# Mutating an antibody Fv against a Haloarcula cupin

The target was a cupin type-2 domain-containing protein from Haloarcula, possibly a single domain of it.

Target sequence: MGYHHFAVDDIEPTPDRPSVQRSISDAAGLDNAAVNVYEVAPGDDIPLAYHYHDDQEELFYVLSGTLAVETPEGTYEVDENEVFVVEPDSPQRAHNPESATESVKTIVIGAPAVDDVHPYDPE

Starting Fv, with heavy (HC) and light (LC) chains each numbered sequentially: VH: QVQLLQSGAELVRPGSSVKISCKASGYGSTNAQIHWVKQRPGQGLEWIGQILIYNGKTHYNGNFRDKATLTADKSSSTAYMHLSSLTSEDSAVYFCARRRPQSLELRYWGQGTLVTVSA VL: DIQMTQSPASLSVSVGETVTITCRASENIYKYLIWYQQKQGKSPQLLVYAAKYLADGVPSRFSGSGSGTQYSLKINSLQSEDFGSYYCQHLVRTVPTFGAGTKLEIK

A model of the two together, with the target as the first chain:
């Protein structure tokens, strides 16, 4: 297929997720990157525990709210219209804290689209 | 539709070895992470290890490091588990299982492969 | 490794009763807890993920709860198809261990 055009709100949420996930990459049949829009309520994670990837690079572009990202180097607060980029072998936990007053909306890109995730033990 | 199809039952002698296969099909199967789980008769589930099909990288439960060897064939989307130096304690059903992308729970399970170690 | 202590090991109950199964982790697992159901002779099936979310097709009589190190699966008004074994699993370490299981038997 050559070209795809659709509104993100018209993509059905992926079932069985703790946060609302709408997968652009699944809707368009893309093989090279995982591209998802998440809506994350206070207290919820983008679905993975503290994790790292062998080869996948991850990019978070925050559309609204503030995303908290825990790392071994400390916690980052990623505000609206900011980007957080995670290199391979770099543990992180992206979430919206329970203390937050609003949901976070973010686009998350993972490339290559491989299932190379591993749980990270911070201790 | 995601499916995991395991090889058939094995009846083997103590001291021998066996190799079990798990063929993944459906969305993302060439990039899948395959987990292996042991269940002895009337007993609970025991996690053995995992392998990424696309690059062959493994992680093992330490209790199984000297028992199980996980390999994969990317071109056929098939994971293998080799069990060595078999004893009666290795008699069990062995499951393979797979996650959905960006999830950690084992959502898709193979039908199980019964291994019976008998003199 | 994190140890998962699941209780009770077995439970004999009647249809229509309410059951609670518990799972205690030796360390905080941050609600990354899974419940599986296994019918005799079958593969395990996903029941609850992230401590509280029901998998597609799971009846609302099932509910999961908990945080930190203490988690529960509750089954309201048991049905005949609910008998079987239940397992918890944590997902926050390299070795994602299972609880020992709970056999739920008809009284």
């Amino acid at each position: 297929m050559g070209y795809h055009h659709f509104a993100v709100d018209d993509i059905e949420p992926t079932p069985d997720r703790p946060s609302v996930q709408r997968s652009i990459s699944d809707a368009a049949g893309l093989d090279n990157a995982a591209v998802n829009v998440y809506e994350v309520a206070p207290g919820d994670d983008i679905p993975l525990a503290y994790h790292y990837h062998d080869d996948q690079e991850e990019l978070f572009y925050v559309l609204s709210g503030t995303l908290a990202v825990e790392t071994p180097e400390g916690t980052y607060e990623v505000d609206e219209n900011e980007v957080f980029v995670v290199e391979p072998d770099s543990p992180q936990r992206a979430h919206n804290p329970e203390s937050a007053t609003e949901s976070v909306k973010t686009i998350v890109i993972g490339a290559p689209a491989v299932d190379d995730v591993h749980p990270y033990d911070p201790e | 539709q995601v499916q995991l199809l395991q090889s058939g039952a094995e009846l083997v002698r103590p001291g021998s070895s066996v190799k079990i296969s798990c063929k993944a099909s459906g969305y993302g199967s060439t990039n899948a992470q395959i987990h292996w789980v042991k269940q002895r008769p009337g007993q609970g589930l025991e996690w053995i290890g995992q392998i990424l099909i696309y690059n062959g990288k493994t992680h093992y439960n330490g209790n199984f490091r000297d028992k199980a060897t996980l390999t994969a064939d990317k071109s056929s989307s098939t994971a293998y588990m080799h069990l060595s130096s078999l004893t009666s304690e290795d008699s069990a059903v062995y499951f393979c299982a797979r996650r959905r992308p960006q999830s950690l729970e084992l959502r898709y399970w193979g039908q199980g492969t019964l291994v019976t170690v008998s003199a | 490794d994190i140890q998962m202590t699941q209780s009770p090991a077995s439970l004999s109950v009647s249809v229509g009763e309410t059951v609670t199964i518990t799972c205690r982790a030796s360390e905080n697992i941050y609600k990354y807890l899974i419940w599986y159901q296994q019918k005799q002779g079958k593969s395990p099936q996903l029941l609850v993920y992230a401590a509280k979310y029901l998998a597609d097709g799971v009846p609302s009589r099932f509910s999961g709860s908990g945080s930190g190190t203490q988690y529960s699966l509750k089954i309201n008004s048991l049905q005949s198809e609910d008998f079987g074994s239940y397992y918890c699993q944590h997902l926050v370490r390299t070795v994602p261990t299972f609880g020992a299981g709970t056999k739920l038997e008809i009284k």

All structures and binding effects described here were predicted by computation, not measured in a laboratory.

## Trial 1: HC L104I, LC L54I

HC L104I with LC L54I, in CDR-H3 and CDR-L2, had a neutral predicted influence on binding. The starting design had no reliable pose for comparison. In the variant, HC I104 packed against target L48, and LC I54 only grazed target D16. The starting design remained the baseline.

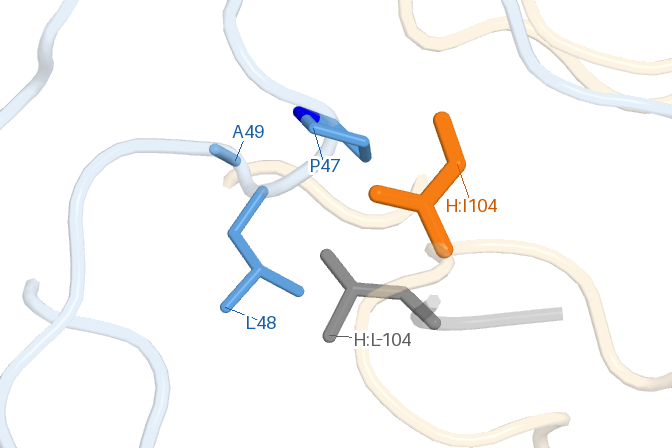
HC L104I near target P47, L48 and A49, with the old side chain gray, the new one orange and target residues blue. Only one of the repeated predictions is pictured each time, with dashes for its possible hydrogen bonds; the text counts only contacts that most of the models share.

## Trial 2: HC K57I/R99Y

When HC K57I/R99Y was introduced into CDR-H2 and CDR-H3, predicted binding weakened. Both mutations removed a positive charge, but neither design docked convincingly, so no contact could explain the loss. The pair was dropped.

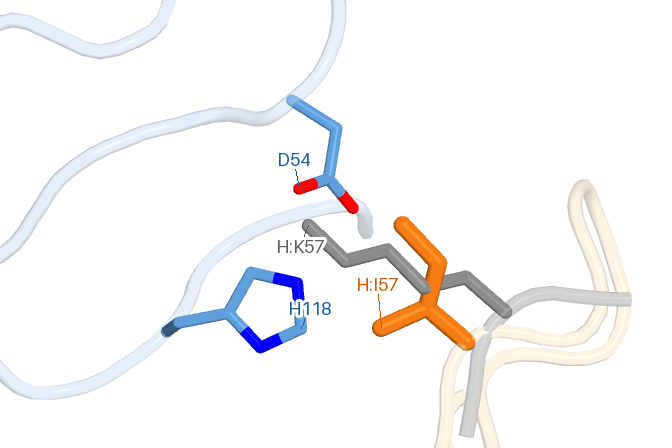
HC K57I near target D54 and H118.

## Trial 3: HC Q33R/R99S/Q102N, LC Y32F

The predicted outcome of HC Q33R/R99S/Q102N with LC Y32F was a gain in binding, and a defined pose emerged. HC R33 in CDR-H1 formed a salt bridge with target D115, packed on V117 and hydrogen-bonded to its backbone. HC N102 in CDR-H3 lay against target H53 and V117 and hydrogen-bonded to the backbone of V114, D116 and V117. LC F32 packed on target D45, L48 and A49, while HC S99 had no stable partner.

Arginine and a short amide plausibly suited this acidic stretch and its accessible backbone, though no mutation was isolated. All four entered the baseline.

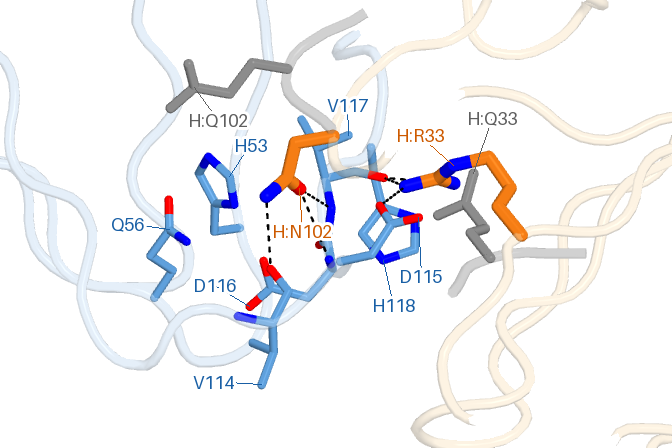
HC Q102N and Q33R near target H53, Q56 and V114 through H118.

## Trial 4: HC Y54W/P101K/L104W, LC D56W

HC Y54W/P101K/L104W with LC D56W was predicted to strongly disfavor binding. In the baseline, HC Y54 hydrogen-bonded to target D55 and packed on V114 and D116, HC L104 packed on target L48 and P119, and HC P101 made only glancing contact. The variant had no reliable pose, despite removing the charge of LC D56 from beside target D16. Three tryptophans may have been too bulky, and the set was discarded.

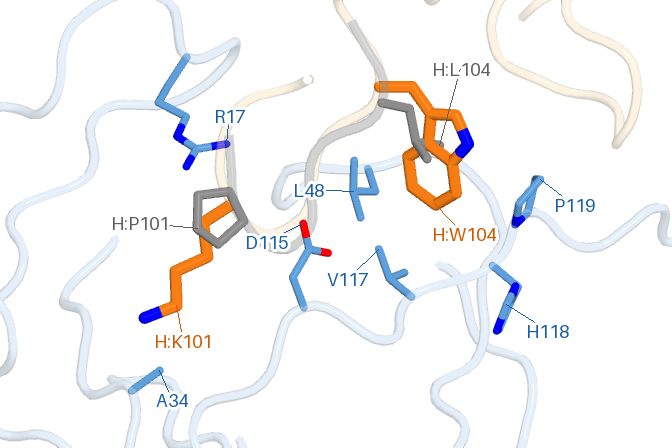
HC L104W and P101K near target R17, L48, D115, V117 and P119.

## Trial 5: HC R100Y/P101E

With HC R100Y/P101E introduced into CDR-H3, predicted binding improved. HC R100 had hydrogen-bonded to the backbone of target P15 but sat near the like charge of R17. The tyrosine packed on target T14 and D26 and hydrogen-bonded to D26. HC E101 packed on target A34 and hydrogen-bonded to N36.

The pose shifted, bringing HC Y27 onto target S25 and D26 at the cost of contacts that included the salt bridge from HC R33 to target D115. Less repulsion and a broader footprint probably outweighed those losses. The pair joined the baseline.

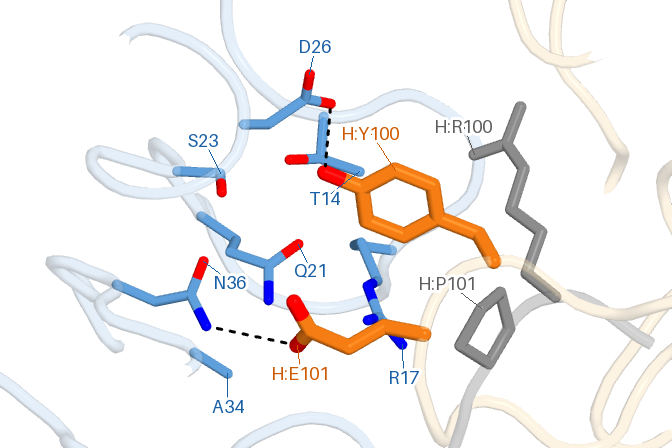
HC R100Y and P101E near target T14, R17, D26, A34 and N36.

## Trial 6: LC Y30L/V92F

The computed outcome of LC Y30L/V92F was a gain in binding. In CDR-L1, LC L30 kept the tyrosine's packing on target D121 but lost its hydrogen bond. In CDR-L3, LC V92 had hardly reached target P119, whereas F92 packed on both P119 and D121. An aromatic ring against proline was a plausible source of the gain, although the mutations were not separated. Both were carried forward.

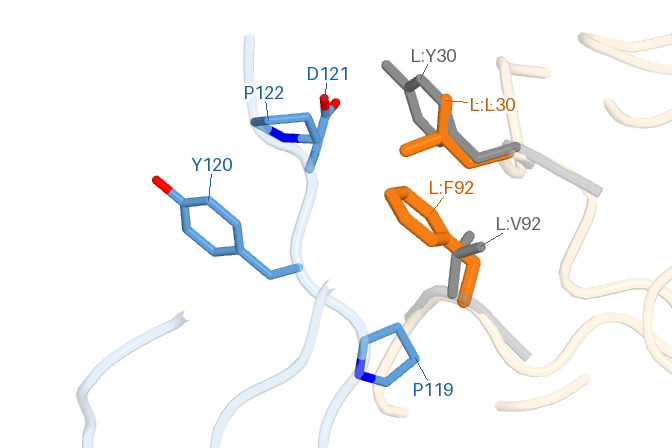
LC Y30L and V92F near target P119 through P122.

## Trial 7: HC Y27W

HC Y27W in CDR-H1 strongly disfavored binding in the prediction. The tyrosine had hydrogen-bonded to target S25 and packed on S25 and D26, in a short helix. Tryptophan kept only the D26 packing. HC L52 also lost its packing on target D115, and HC Y100 its packing on target D26. This single change suggested that the site needed tyrosine's shape and hydroxyl, and the baseline kept Y27.

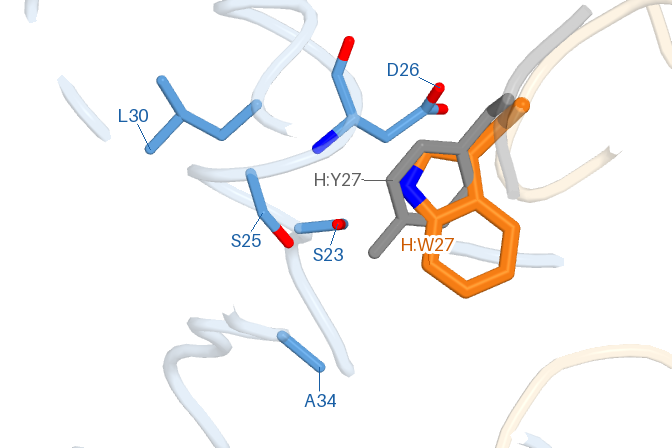
HC Y27W near target S25, D26 and L30.

## Trial 8: HC L104P, LC L30K

When HC L104P and LC L30K were introduced, predicted binding weakened sharply. HC L104 had covered target L48, V117 and P119, but proline reached only L48. LC K30 replaced packing on target D121 with a salt bridge, and HC S103 gained a hydrogen bond to target R17. However, LC F92 came away from target P119 and HC E101 from target A34. The polar gains apparently could not repay the lost packing, and neither mutation was kept.

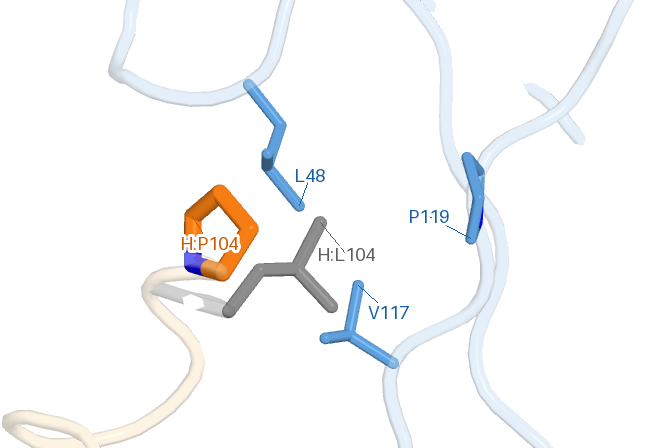
HC L104P near target L48, V117 and P119.

## Trial 9: HC N31K/N102L

The predicted outcome of HC N31K/N102L was a large loss of binding. HC K31 kept most of the asparagine's contacts in CDR-H1 but lost the backbone-to-backbone hydrogen bond with target D115. Leucine could not reproduce the side-chain hydrogen bonds from HC N102 to the backbone of target V114, D116 and V117, and only brushed residues such as Y38, L48 and H53. Weaker anchoring to this loop was the likely cause. The baseline stood.

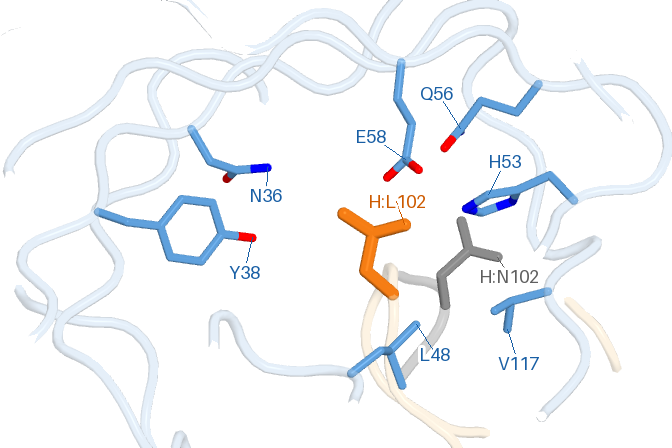
HC N102L near target Y38, L48, H53, Q56 and V117.

## Trial 10: HC Y27F, LC F32L

HC Y27F with LC F32L was predicted to disfavor binding. Without the hydroxyl, HC F27 had no lasting contact with target S25 or D26. LC L32 packed on target P119, as the baseline phenylalanine did by this stage. Other contacts rearranged, with HC N31 losing its hold on target V114 and D115. The result again suggested a role for the hydroxyl, though the LC mutation may have contributed. Both were dropped.

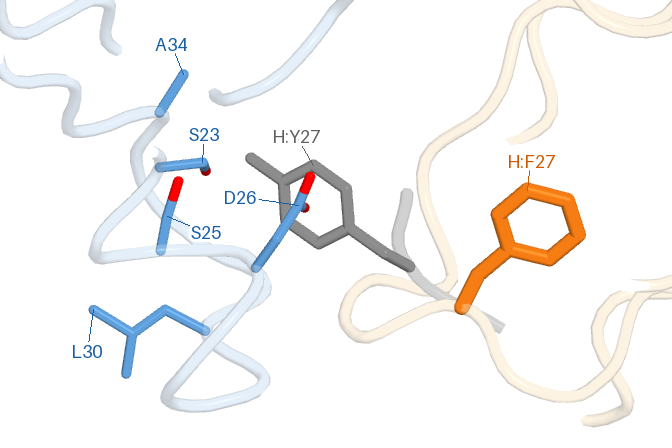
HC Y27F near target S25, D26 and L30.

## Trial 11: HC Y27W/K57R

With HC Y27W/K57R introduced, predicted binding fell steeply. This time HC W27 packed on target S25 and D26 and hydrogen-bonded to the backbone of S25 and L30. HC R57 extended the lysine's salt bridge with target D54 to D55 as well. Yet HC Y100 lost packing on target D26, and HC N102 lost contacts with target V114 and D115. As in trial 7, the larger ring may have unsettled CDR-H3. The baseline was unchanged.

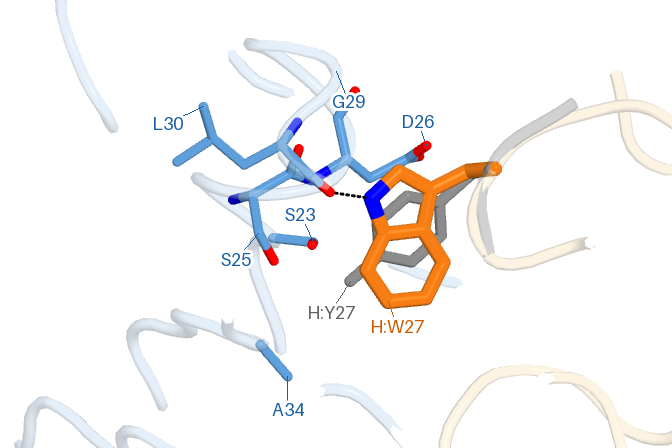
HC Y27W near target S25, D26, G29 and L30.

## Trial 12: HC N102P, LC F32I/A55N/L91V

The modelled outcome of HC N102P with LC F32I/A55N/L91V was a large loss of binding, with no credible pose. LC F32 had packed on target P119, while LC A55 and L91 had been marginal. Proline has no hydrogen-bond donor to replace the amide of HC N102, which made it a likely but unproven cause. None was retained.

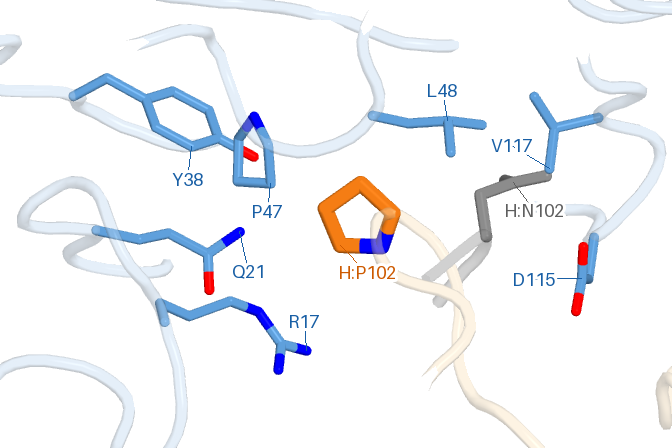
HC N102P near target R17, L48, D115 and V117.

## Trial 13: HC Y27L, LC Y53K/D56E/L91Y

HC Y27L with LC Y53K/D56E/L91Y was computed to strongly disfavor binding. The set replaced HC Y27 at the target helix, LC Y53 on target P18, LC D56 beside target P15 and D16, and LC L91 near target P119. The variant did not dock reliably, so the loss could not be assigned, although removing two packed tyrosines may have mattered. The baseline stood.

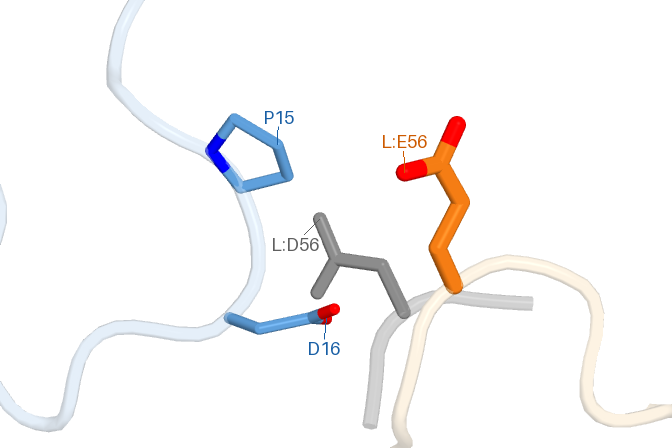
LC D56E near target P15 and D16.

## Trial 14: HC S99G/Y100F

When HC S99G/Y100F was introduced, predicted binding weakened. Each mutation removed a hydroxyl from CDR-H3. HC S99 had by now formed a hydrogen bond to target D115, which glycine could not make. HC F100 kept its contacts with target T14 and R17 but neither packed on nor hydrogen-bonded to D26. These aspartates appeared to favor hydroxyl donors, and the baseline kept both.

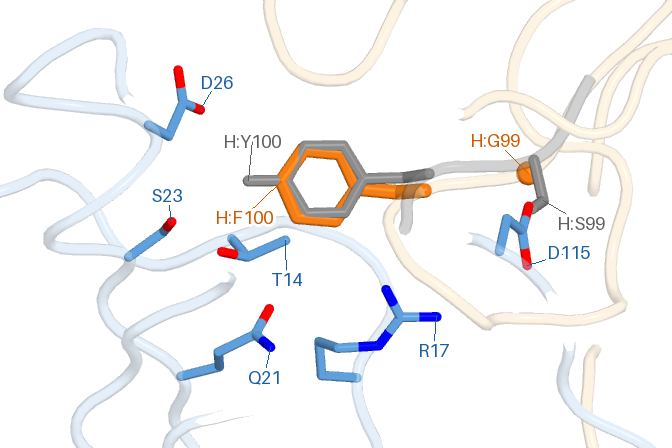
HC Y100F and S99G near target T14, R17, D26 and D115.

## Trial 15: HC E105Q

The predicted outcome of HC E105Q was a gain in binding. The CDR-H3 glutamate had formed a salt bridge with target R17, whereas glutamine hydrogen-bonded to the backbone of target D16. A neutral amide can donate to a backbone carbonyl and avoids repulsion from a nearby aspartate, which may have outweighed the lost bridge. This variant became the baseline.

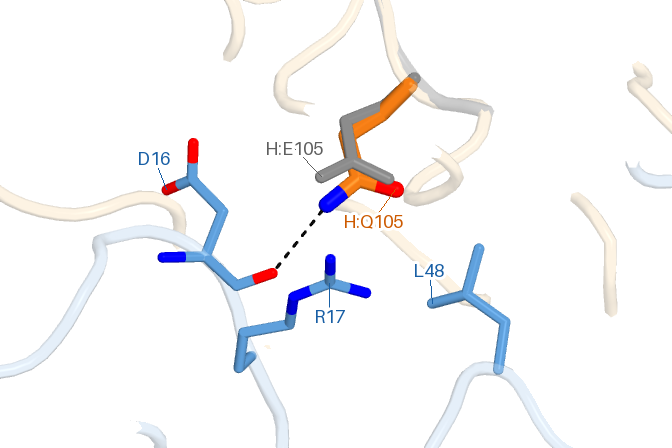
HC E105Q near target D16, R17 and L48.

## Trial 16: HC Y100Q/N102D, LC L91V/F92L

HC Y100Q/N102D with LC L91V/F92L was predicted to disfavor binding. HC Q100 lost the tyrosine's grip on target T14 and D26. HC D102 gave up the hydrogen bonds to the backbone of target V114, D116 and V117 and sat near the like charge of E58. LC L92 only skimmed target P119, and LC V91 remained marginal. A new salt bridge from LC R93 to target D121 apparently did not compensate, and the set was dropped.

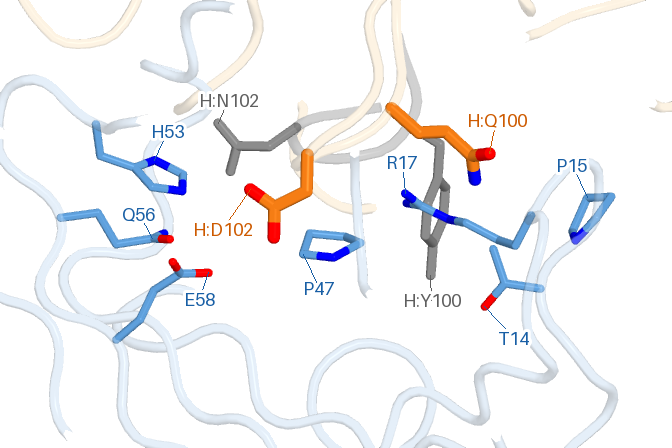
HC N102D and Y100Q near target T14, R17, P47, H53 and E58.

## Trial 17: HC I53P/E101L

With HC I53P/E101L introduced, predicted binding stayed about the same. HC position 53 had no persistent target contact in either design. HC E101 had a salt bridge with target R17 and a hydrogen bond to N36. Leucine instead packed on target A113 and D115 and bonded to R17 through its own backbone. Gains and losses here and nearby seemed to balance, so the baseline was kept.

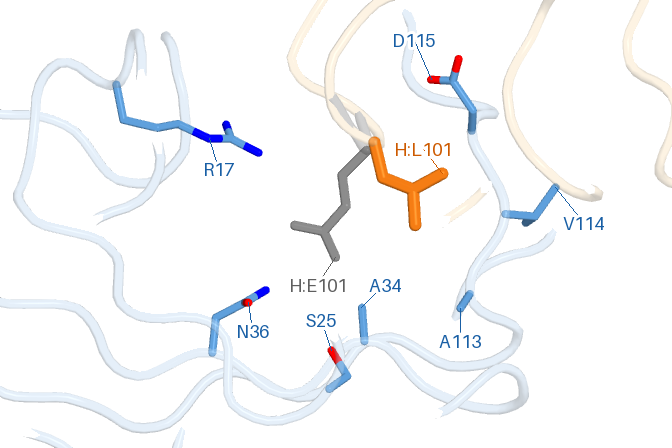
HC E101L near target R17, N36, A113 and D115.

## The final design and what the target favored

The best design came from trial 15 and carried HC Q33R/R99S/R100Y/P101E/Q102N/E105Q and LC Y30L/Y32F/V92F. It had a confidently modelled interface and was predicted to bind far better than the start.

Final sequence: VH: QVQLLQSGAELVRPGSSVKISCKASGYGSTNARIHWVKQRPGQGLEWIGQILIYNGKTHYNGNFRDKATLTADKSSSTAYMHLSSLTSEDSAVYFCARSYENSLQLRYWGQGTLVTVSA VL: DIQMTQSPASLSVSVGETVTITCRASENILKFLIWYQQKQGKSPQLLVYAAKYLADGVPSRFSGSGSGTQYSLKINSLQSEDFGSYYCQHLFRTVPTFGAGTKLEIK

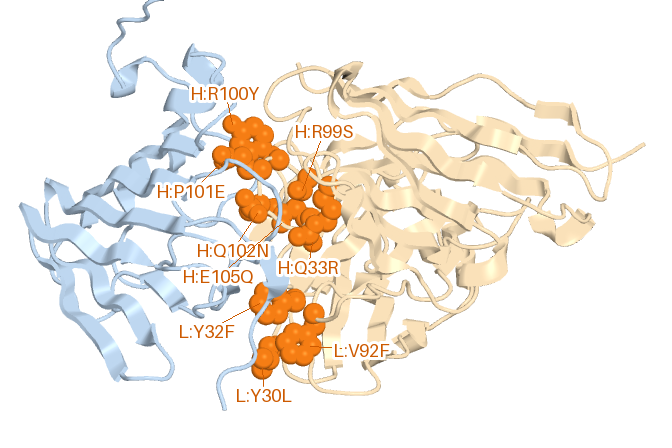
The final complex, with the target pale blue, the binder pale orange and side chains that differ from the start as orange spheres.

The predictions favored hydrogen-bond donors along target V114 to V117, supplied by HC N31, R33, S99 and especially the short amide of N102. At the target's S25 and D26 helix, they favored tyrosines at HC 27 and 100, combining packing with a hydroxyl. Target L48, V117 and P119 suited hydrophobic cover from HC L104, extended over P119 and D121 by LC F32, F92 and L30. Beside target D16, neutral HC Q105 was preferred to glutamate, while HC R107 and K57 supplied salt bridges to target D16 and D54. HC 53 and 101 appeared more tolerant.

The predictions argued against tryptophan at HC 27 and, less directly because other mutations came along, against removing the hydroxyls at HC 27, 99 and 100, placing leucine, proline or aspartate at HC 102, or shrinking HC L104 or LC F92. Added salt bridges did not rescue variants that lost packing or backbone hydrogen bonds.